The binder covers a largely hydrophobic surface of a CheW-like domain-containing protein from an unclassified Oleiphilus. Strands form the middle of this patch, with loops and a short helical stretch around its rim. The binder itself is a helical miniprotein of 67 residues.

Target sequence: MSGEVAHSFEALRNLAKKSAQFAVGLPAQDEAVEYFSGIGFSFAGLQLVAELGTVAELLDVPKYTIIPGVKPWVLGVSNIRGRLIPIIDLARYFGLKTEKARARERRILVVEQGDILSGLMVDSVQGMQHFERSTLKTATTVQIPQSIVSLVDGAFERDERDWLVFDAKRLVSDDQFSRVSLTQN

Starting binder: DEDDLSLDELIRRLKEGKERGEPPEYLRSLFRRIQRKAAENEDIDEDTLERLIIYLYQNNLLYFLFR

The predicted pose of the binder on its target:
């Protein structure tokens, strides 16, 4: 453990506590506060946050090319800086109504899975949000549609409103997300 | 040299490979090269993109865009 002169004592103390946690039974308490940082966004009247690192990019809604014979939640494909990215209407994917007001506020959350990028169209983006991870709660008074509930990992409260933690990587990894043909094969 | 292949040639090889029954991983590698070629020099034009998308759909390869 090497540290800066001004903070090396604290770094050594934290290391010692972690080592004792695993070896000799001292308290498992980590003195460092862990933060959740993510992109706040909304669709279908829900307020959500996706953890930083799961959203590769935020874009305005691009021009896209219609794909024949696909589910209606596939809006099309766009060429974004040389990558062919499918554009997905997130609310339609979950069978929810999109809000018609403020169509100009819609944005694309680009989510990466391996070599593949997917563009998720949402109703608005509120920008970076930061929460203490210890305040994550597993119960919320927000009514979560059944189609989304398996992708919500909890909620953070701020200013008497809940931010639902949305697992965008699990969404794009779901087999149903890739079954875009109208034929059921 | 395969690194110098044009976009049209890569698309042609994708189609020929599918016709010959090449494995999906080989076909996917050609599709990824198509994507890279489109990124290097110019945007793929709308007609070429539309034809490619229709081809992928008709041949059960549309999932290349999603996985």
């Amino acid at each position: 453990m090497s540290g800066e002169v001004a903070h090396s004592f604290e770094a050594l103390r934290n290391l010692a506590k972690k080592s004792a946690q695993f070896a000799v039974g001292l308290p498992a308490q980590d003195e460092a506060v862990e933060y959740f940082s993510g992109i706040g966004f909304s669709f279908a009247g829900l307020q959500l946050v996706a953890e930083l690192g799961t959203v590769a990019e935020l874009l305005d809604v691009p021009k896209y090319t219609i794909i024949p014979g696909v589910k209606p939640w596939v809006l099309g494909v766009s060429n974004i800086r040389g990558r062919l990215i499918p554009i997905i209407d997130l609310a339609r994917y979950f069978g929810l109504k999109t809000e018609k007001a403020r169509a100009r506020e819609r944005r694309i959350l680009v989510v990466e899975q391996g070599d593949i990028l997917s563009g998720l169209m949402v109703d608005s983006v509120q920008g970076m949000q930061h929460f203490e991870r210890s305040t994550l709660k597993t119960a919320t008074t927000v009514q979560i549609p059944q189609s989304i509930v398996s992708l919500v990992d909890g909620a953070f409260e701020r200013d008497e409103r809940d931010w639902l933690v949305f697992d965008a990587k699990r969404l794009v990894s779901d087999d149903q997300f890739s079954r875009v043909s109208l034929t059921q094969n | 040299d395969e690194d110098d292949l044009s976009l049209d040639e890569l698309i042609r090889r994708l189609k020929e490979g599918k016709e010959r029954g090449e494995p999906p991983e080989y076909l996917r590698s050609l599709f990824r090269r198509i994507q890279r070629k489109a990124a290097e020099n110019e945007d793929i034009d709308e007609d070429t993109l539309e034809r490619l998308i229709i081809y992928l759909y008709q041949n059960n390869l549309l999932y290349f865009l999603f996985r």

All structures and binding outcomes here are predictions, with no measured affinities behind them. Each candidate makes one or more swaps in the binder and is compared with the template, the best design up to that point.

## Candidate 1: A39L/L52K/R67F

In the starting binder, A39 rests on target G82 and L52 grazes target L84. The terminal R67 forms a salt bridge with target D175, hydrogen-bonds to the backbone of target S173 and lies against target S178.

The candidate ranks lower, and no reliable bound arrangement emerges. Phenylalanine cannot replace arginine's polar bonds, and lysine brings charge near a hydrophobic residue, but the swaps cannot be judged separately.

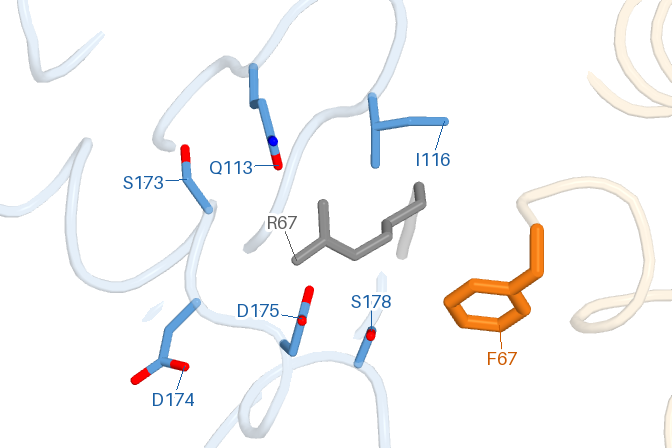
R67F, laid onto the earlier design's pose near target S173, D175 and S178, with the old side chain gray, the new one orange and target residues blue. These views use one predicted model apiece and draw its polar contacts as dashes; some don't hold up in repeat predictions, and the text doesn't count them.

## Candidate 2: F66Y

F66, in the binder's fourth helix, sits among target V74, P86, F177, S178 and V180. Tyrosine adds a hydroxyl to its ring.

The predicted effect is negative, and the binder's placement becomes uncertain. This mostly nonpolar pocket probably offers the hydroxyl too little room or no bonding partner.

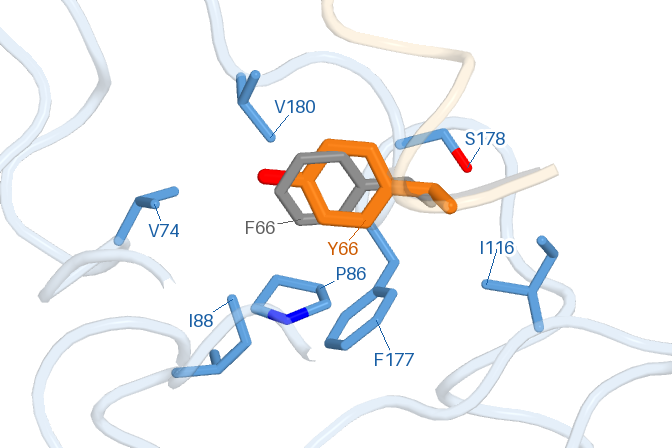
F66Y among target V74, P86, I88, F177 and V180.

## Candidate 3: F64W/F66L/R67H

These swaps alter the binder's tail, where F64 brushes target I116, F66 occupies the pocket and R67 pairs with target D175.

A weaker binder is expected, with no dependable docking. Leucine may underfill the pocket, and the shorter, mostly neutral histidine is a poor substitute in a salt bridge, though neither effect is isolated.

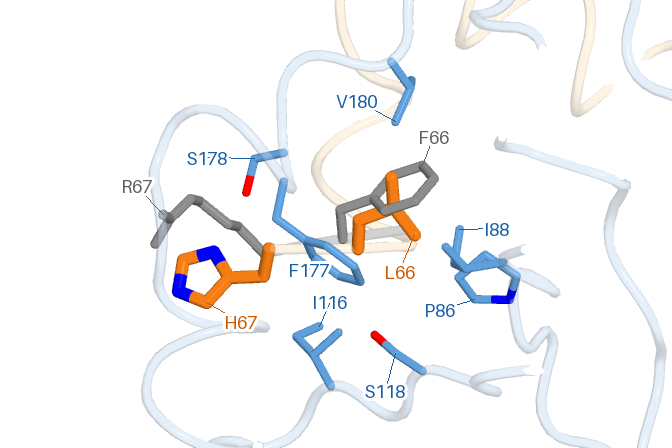
F66L and R67H near target P86, I116, F177 and S178.

## Candidate 4: A38I

A38, in the binder's second helix, makes only slight contact with target G82.

The ranking is about the same, so the template stays. I38 packs against target G82 and L84, while binder F31 and Q35 lose their contact with that leucine. The larger side chain seems to trade one set of contacts for another.

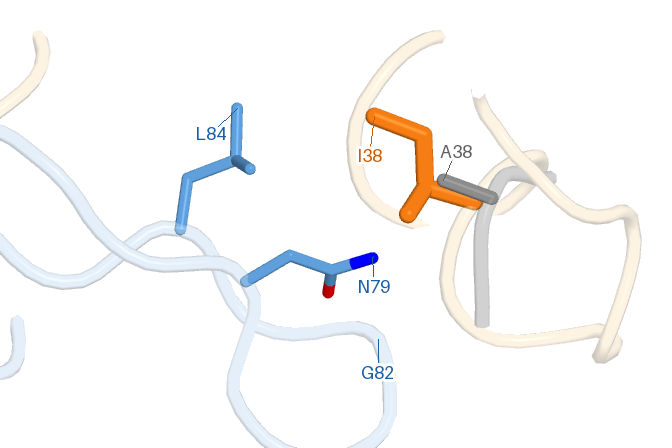
A38I beside target N79, G82 and L84.

## Candidate 5: Y57Q

Y57, in the binder's third helix, lies against target loop residues P68 and G69.

The swap is predicted to improve binding greatly, and this candidate becomes the template. Q57 packs against target I67 and V70 and hydrogen-bonds to target S181 and the backbone of target G69. Binder L65 also gains contact with target P86. A slim, flexible amide can probably reach polar groups that the rigid ring only covers.

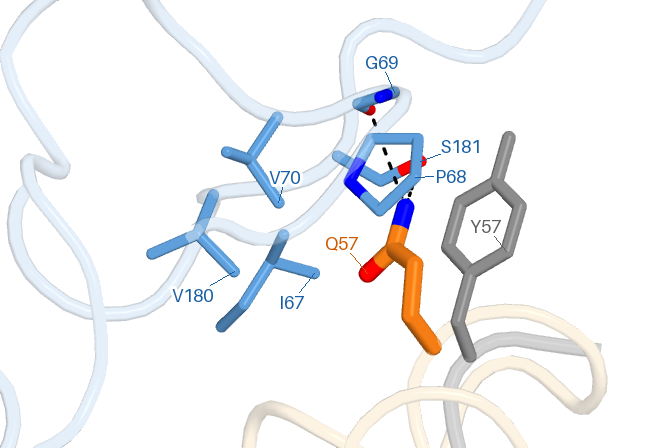
Y57Q beside target I67, P68, G69, V70 and S181.

## Candidate 6: L56I

L56, also in the third helix, has no lasting contact with the target.

The candidate ranks far lower and has no trustworthy bound position. Interface contacts do not explain this. Isoleucine branches close to the backbone, which may disturb the helix or the binder's internal packing.

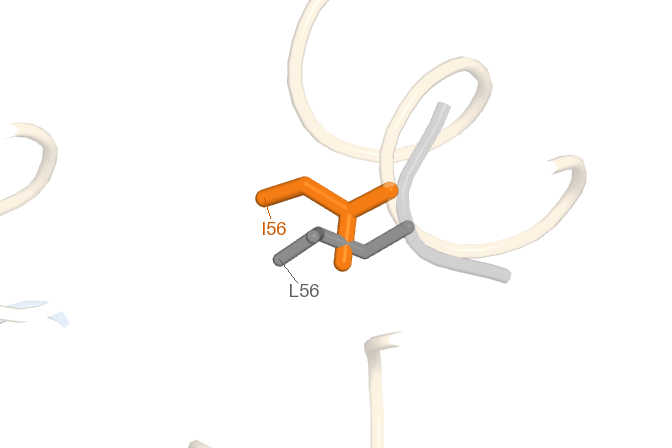
L56I, with no target residue close enough to be drawn.

## Candidate 7: L65I

L65, in the binder's fourth helix, covers the target's hydrophobic strand residues V77, L84 and P86.

This swap is predicted to impair binding. I65 touches the same residues, but binder Q57 loses its contact with target V70 and its bond to target S181, and binder R67 loses a hydrogen bond to target S178. The different branching may shift how the binder sits.

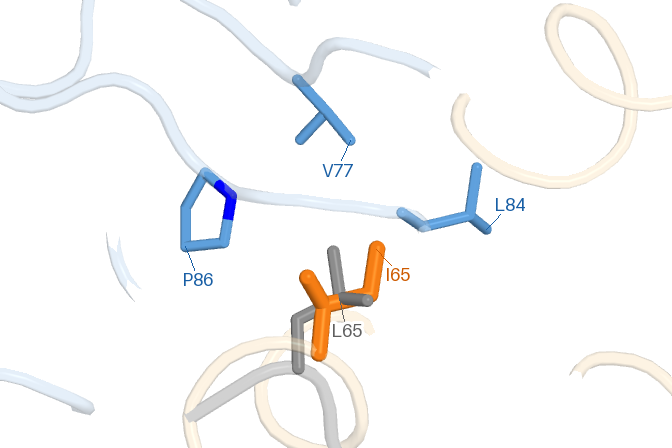
L65I against target V77, L84 and P86.

## Candidate 8: I54M

I54, in the third helix, touches target P68 in the starting design but has no steady partner in the current template.

The predicted effect is positive, and M54 joins Q57 in the template. Methionine packs against target P68, although binder Q57 loses contact with target V70. The longer, flexible side chain plausibly spans a gap that isoleucine leaves open.

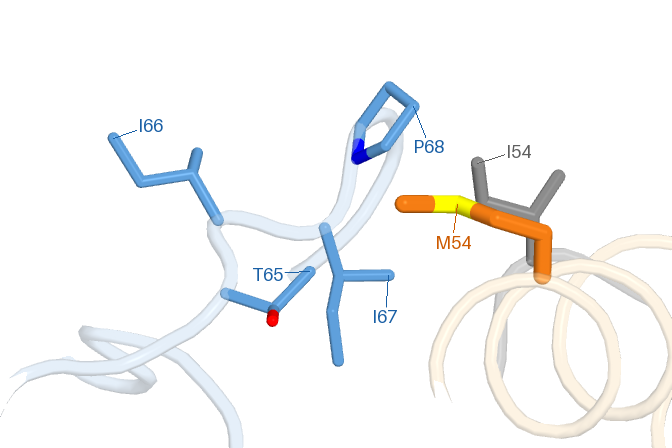
I54M beside target T65, I66, I67 and P68.

## Candidate 9: L65I

The same swap at position 65 is now made alongside M54. Leucine here still covers target V77, L84 and P86.

A much weaker binder is expected. Those contacts persist and binder F66 gains target V74, but the bond from binder Q57 to target S181 disappears again. Side-chain shape appears to matter even when the neighbours stay the same.

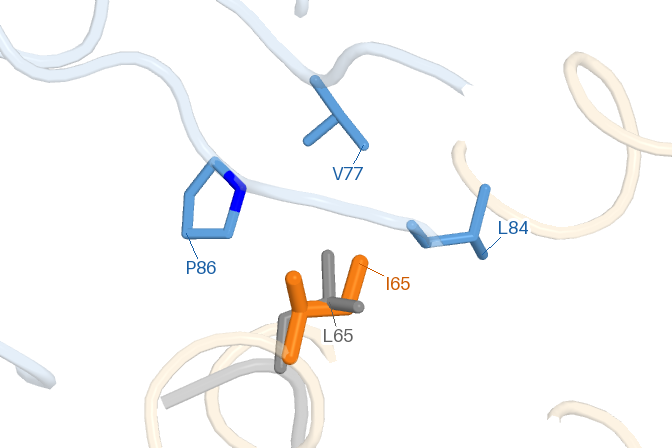
L65I with target V77, L84 and P86.

## Candidate 10: A38I

This swap returns in the template carrying M54 and Q57, where A38 still only skims target G82.

Predicted binding is essentially unchanged, and the swap is not kept. I38 reaches target G82 and L84, and binder Q57 regains target V70. The position seems to tolerate extra bulk without profiting from it alone.

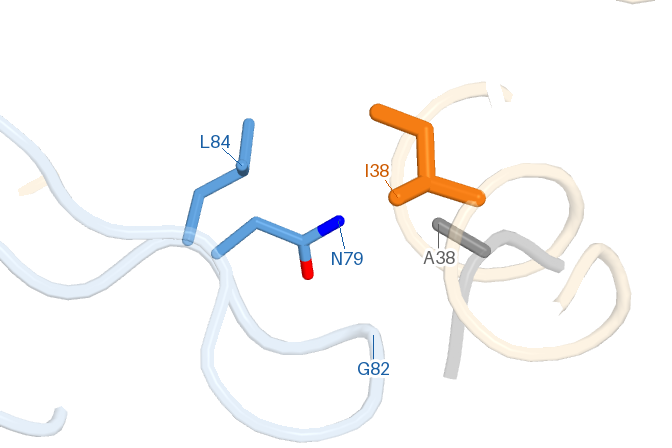
A38I near target N79, G82 and L84.

## Candidate 11: L49I/L52I/Q57Y

All three positions are in the third helix. L49 contacts target N79 and L84, and L52 grazes that same leucine. Q57 touches target I67 and hydrogen-bonds to target S181 and the backbone of target P68 and G69.

The candidate ranks far lower. I49 meets target T65 and L84, and I52 also packs against L84, while Y57 lies on target P68 and G69 without the hydrogen bonds. Given candidate 5, losing glutamine is the likeliest cause, though the isoleucines may contribute.

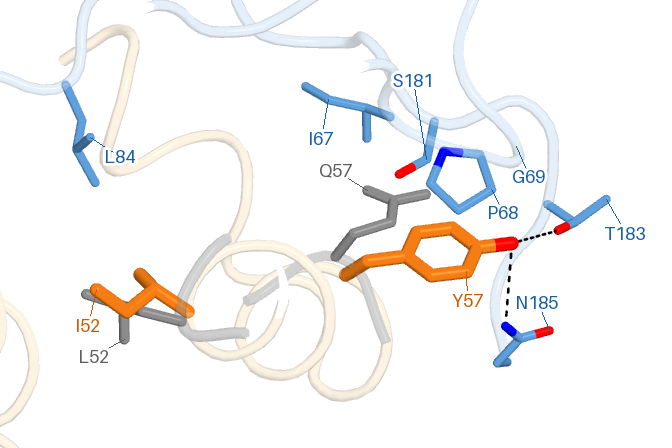
Q57Y and L52I with target I67, P68, G69, L84 and S181.

## Candidate 12: Q35E

Q35, in the binder's second helix, lightly touches target G82 and L84. Glutamate has a similar shape but carries a negative charge.

The predicted effect is strongly negative. E35 packs against target L84 and hydrogen-bonds to its backbone, while binder Q57 loses target I67. No salt bridge forms, so the charge may be partly buried without adequate compensation.

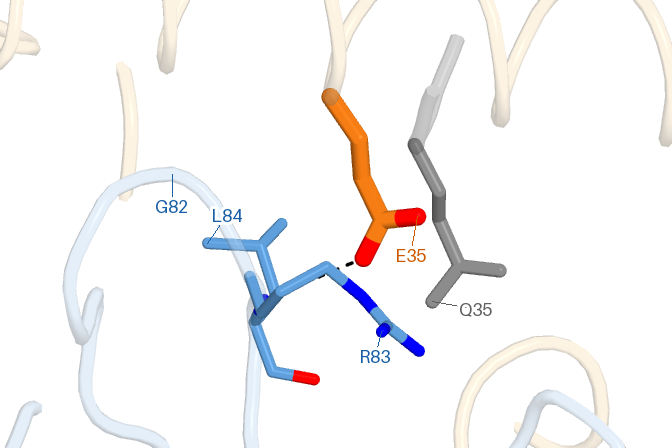
Q35E beside target G82, R83 and L84.

## Candidate 13: L14A

L14 lies in the binder's first helix and makes no sustained contact with the target.

The swap is predicted to impair binding severely. A14 stays off the interface too. Binder A39 and R67 gain contacts, but binder Q57 loses its packing on target I67 and its bonds to target G69 and S181. Shrinking the leucine probably loosens the core that holds the binding helices in place.

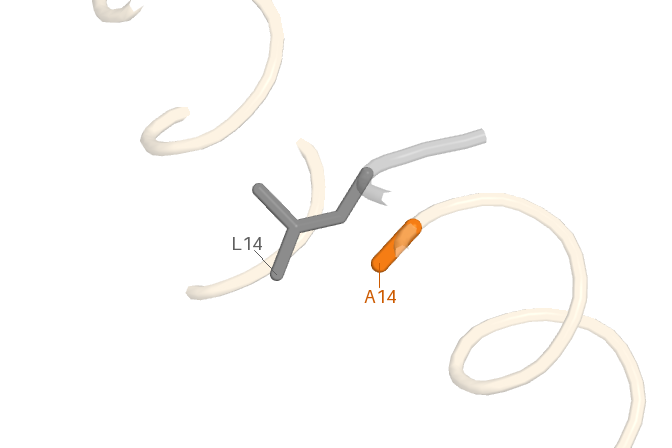
L14A, with no target residue near enough to appear.

## Candidate 14: E46K/L65M/F66K

E46, in the binder's third helix, forms a salt bridge with target K63. L65 covers target V77, L84 and P86, and F66 sits among target P86, I88, F177, S178 and V180.

This candidate is expected to be a far weaker binder, and no credible complex is obtained. K46 would face a like charge and K66 would put a charge in a nonpolar pocket. Either could be costly, and methionine's part is unknown.

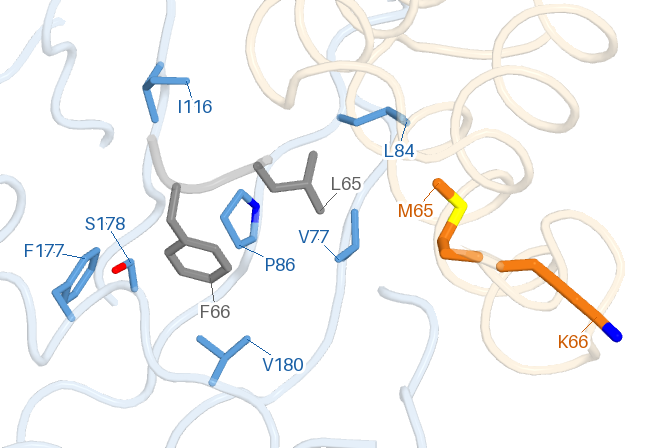
F66K and L65M, laid onto the earlier design's pose near target V77, L84, P86, F177 and V180.

## Candidate 15: M54N/L62F/F66M

M54 rests on target P68, L62 in the fourth helix touches target I67 and V180, and F66 fills the pocket.

The ranking falls sharply. N54 hardly reaches target P68, M66 misses target I88, and binder E46 loses its salt bridge with target K63. F62 adds contacts with target V74 and V77, but any benefit appears outweighed. No single swap can be blamed.

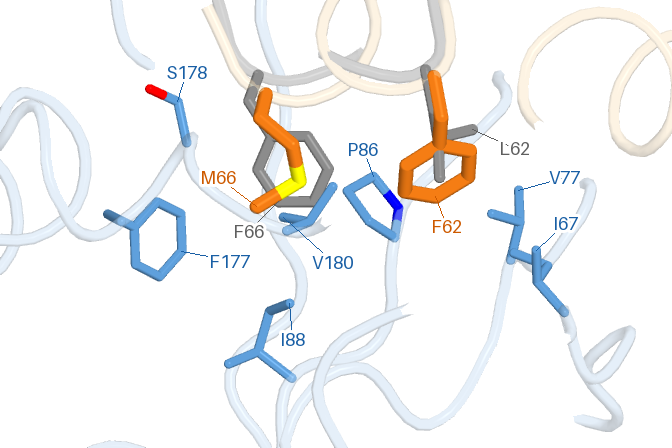
F66M and L62F among target I67, V77, P86, I88, F177 and V180.

## Candidate 16: F64L

F64, in the fourth helix, has only a glancing contact with target I116.

The predicted effect is negative. L64 touches that residue just as lightly, while binder Q57 loses target I67. The local contacts explain little, and the phenyl ring may instead help support the binder's fold.

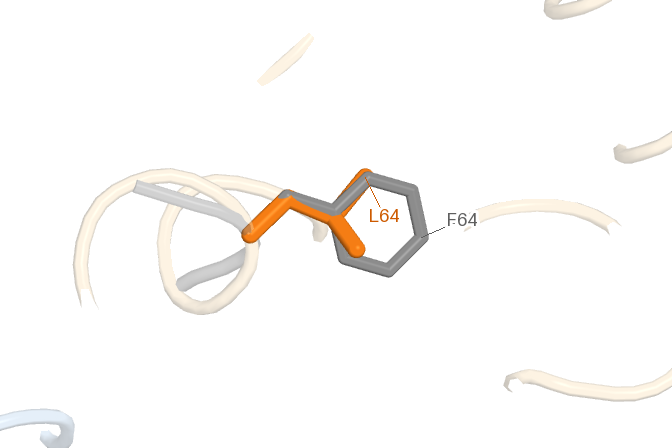
F64L, with no target residue within drawing range.

## Candidate 17: L65F

This swap places an aromatic ring where L65 meets target V77, L84 and P86.

A much weaker binder is expected. F65 keeps these partners and binder A39 gains target G82, but binder Q57 loses target I67 and its bond to target S181. As with isoleucine, a different hydrophobic shape seems to unsettle the fit nearby.

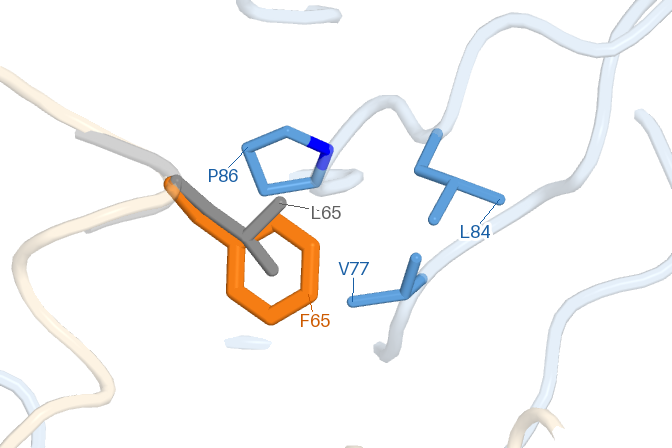
L65F against target V77, L84 and P86.

## Candidate 18: Q35E/A38I/L49I

In the template, Q35 brushes target G82 and L84, A38 skims target G82, and L49 packs against target N79 and L84.

The combination ranks higher, and all three swaps are kept. E35 packs against target R83, forms a salt bridge with it and hydrogen-bonds to the backbone of target L84. I38 rests on target G82, while I49 only grazes the leucine's former partners. Binder R32 gains a salt bridge with target D115, though it also nears the like-charged target R83, and binder L62 loses target V180.

Alone, Q35E ranks far lower and A38I is neutral, so the gain appears to depend on the combination. The isoleucines may reposition the second helix so that glutamate finds the charged partner it lacks in candidate 12.

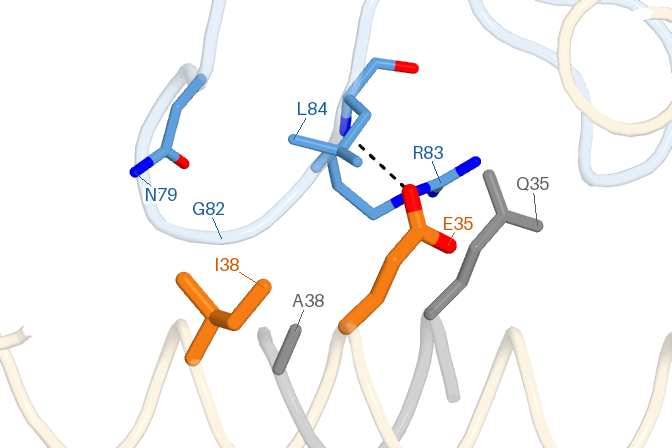
Q35E and A38I beside target N79, G82, R83 and L84.

## What the target wants from a binder

The best design overall is candidate 18, carrying Q35E/A38I/L49I/I54M/Y57Q. It ranks far higher than the starting binder, and its interface is modelled with confidence.

Final binder: DEDDLSLDELIRRLKEGKERGEPPEYLRSLFRRIERKIAENEDIDEDTIERLIMYLQQNNLLYFLFR

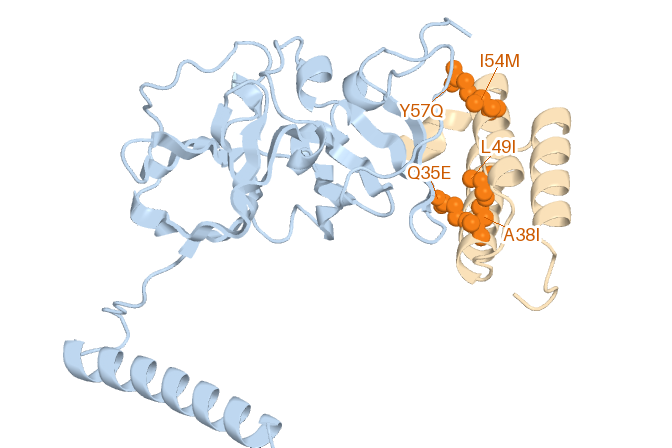
The final complex, with the target pale blue, the binder pale orange and the side chains that differ from the start as orange spheres.

The predictions favor a closely fitted hydrophobic centre. Binder L65 covers target V77, L84 and P86, and ranks above both isoleucine and phenylalanine. Binder F66 fills the pocket formed by target P86, I88, F177, S178 and V180, and every candidate replacing it ranks lower, although only tyrosine is tested alone. Binder F31, I53 and L62 extend this nonpolar surface.

Along the target loop from I67 to G69, the predictions favor a long, flexible methionine at binder position 54 and a glutamine at 57 that can bond to the backbone. At the rim, the final model pairs binder E46 with target K63, binder R32 with target D115 and binder E35 with target R83. That last glutamate is favored only in the company of I38 and I49.

The predictions argue against polar groups in the F66 pocket, tyrosine at binder position 57 and added charges that lack a partner. They also favor leaving binder L14, L56 and F64 intact, since residues with little or no target contact may still hold the binding surface in shape.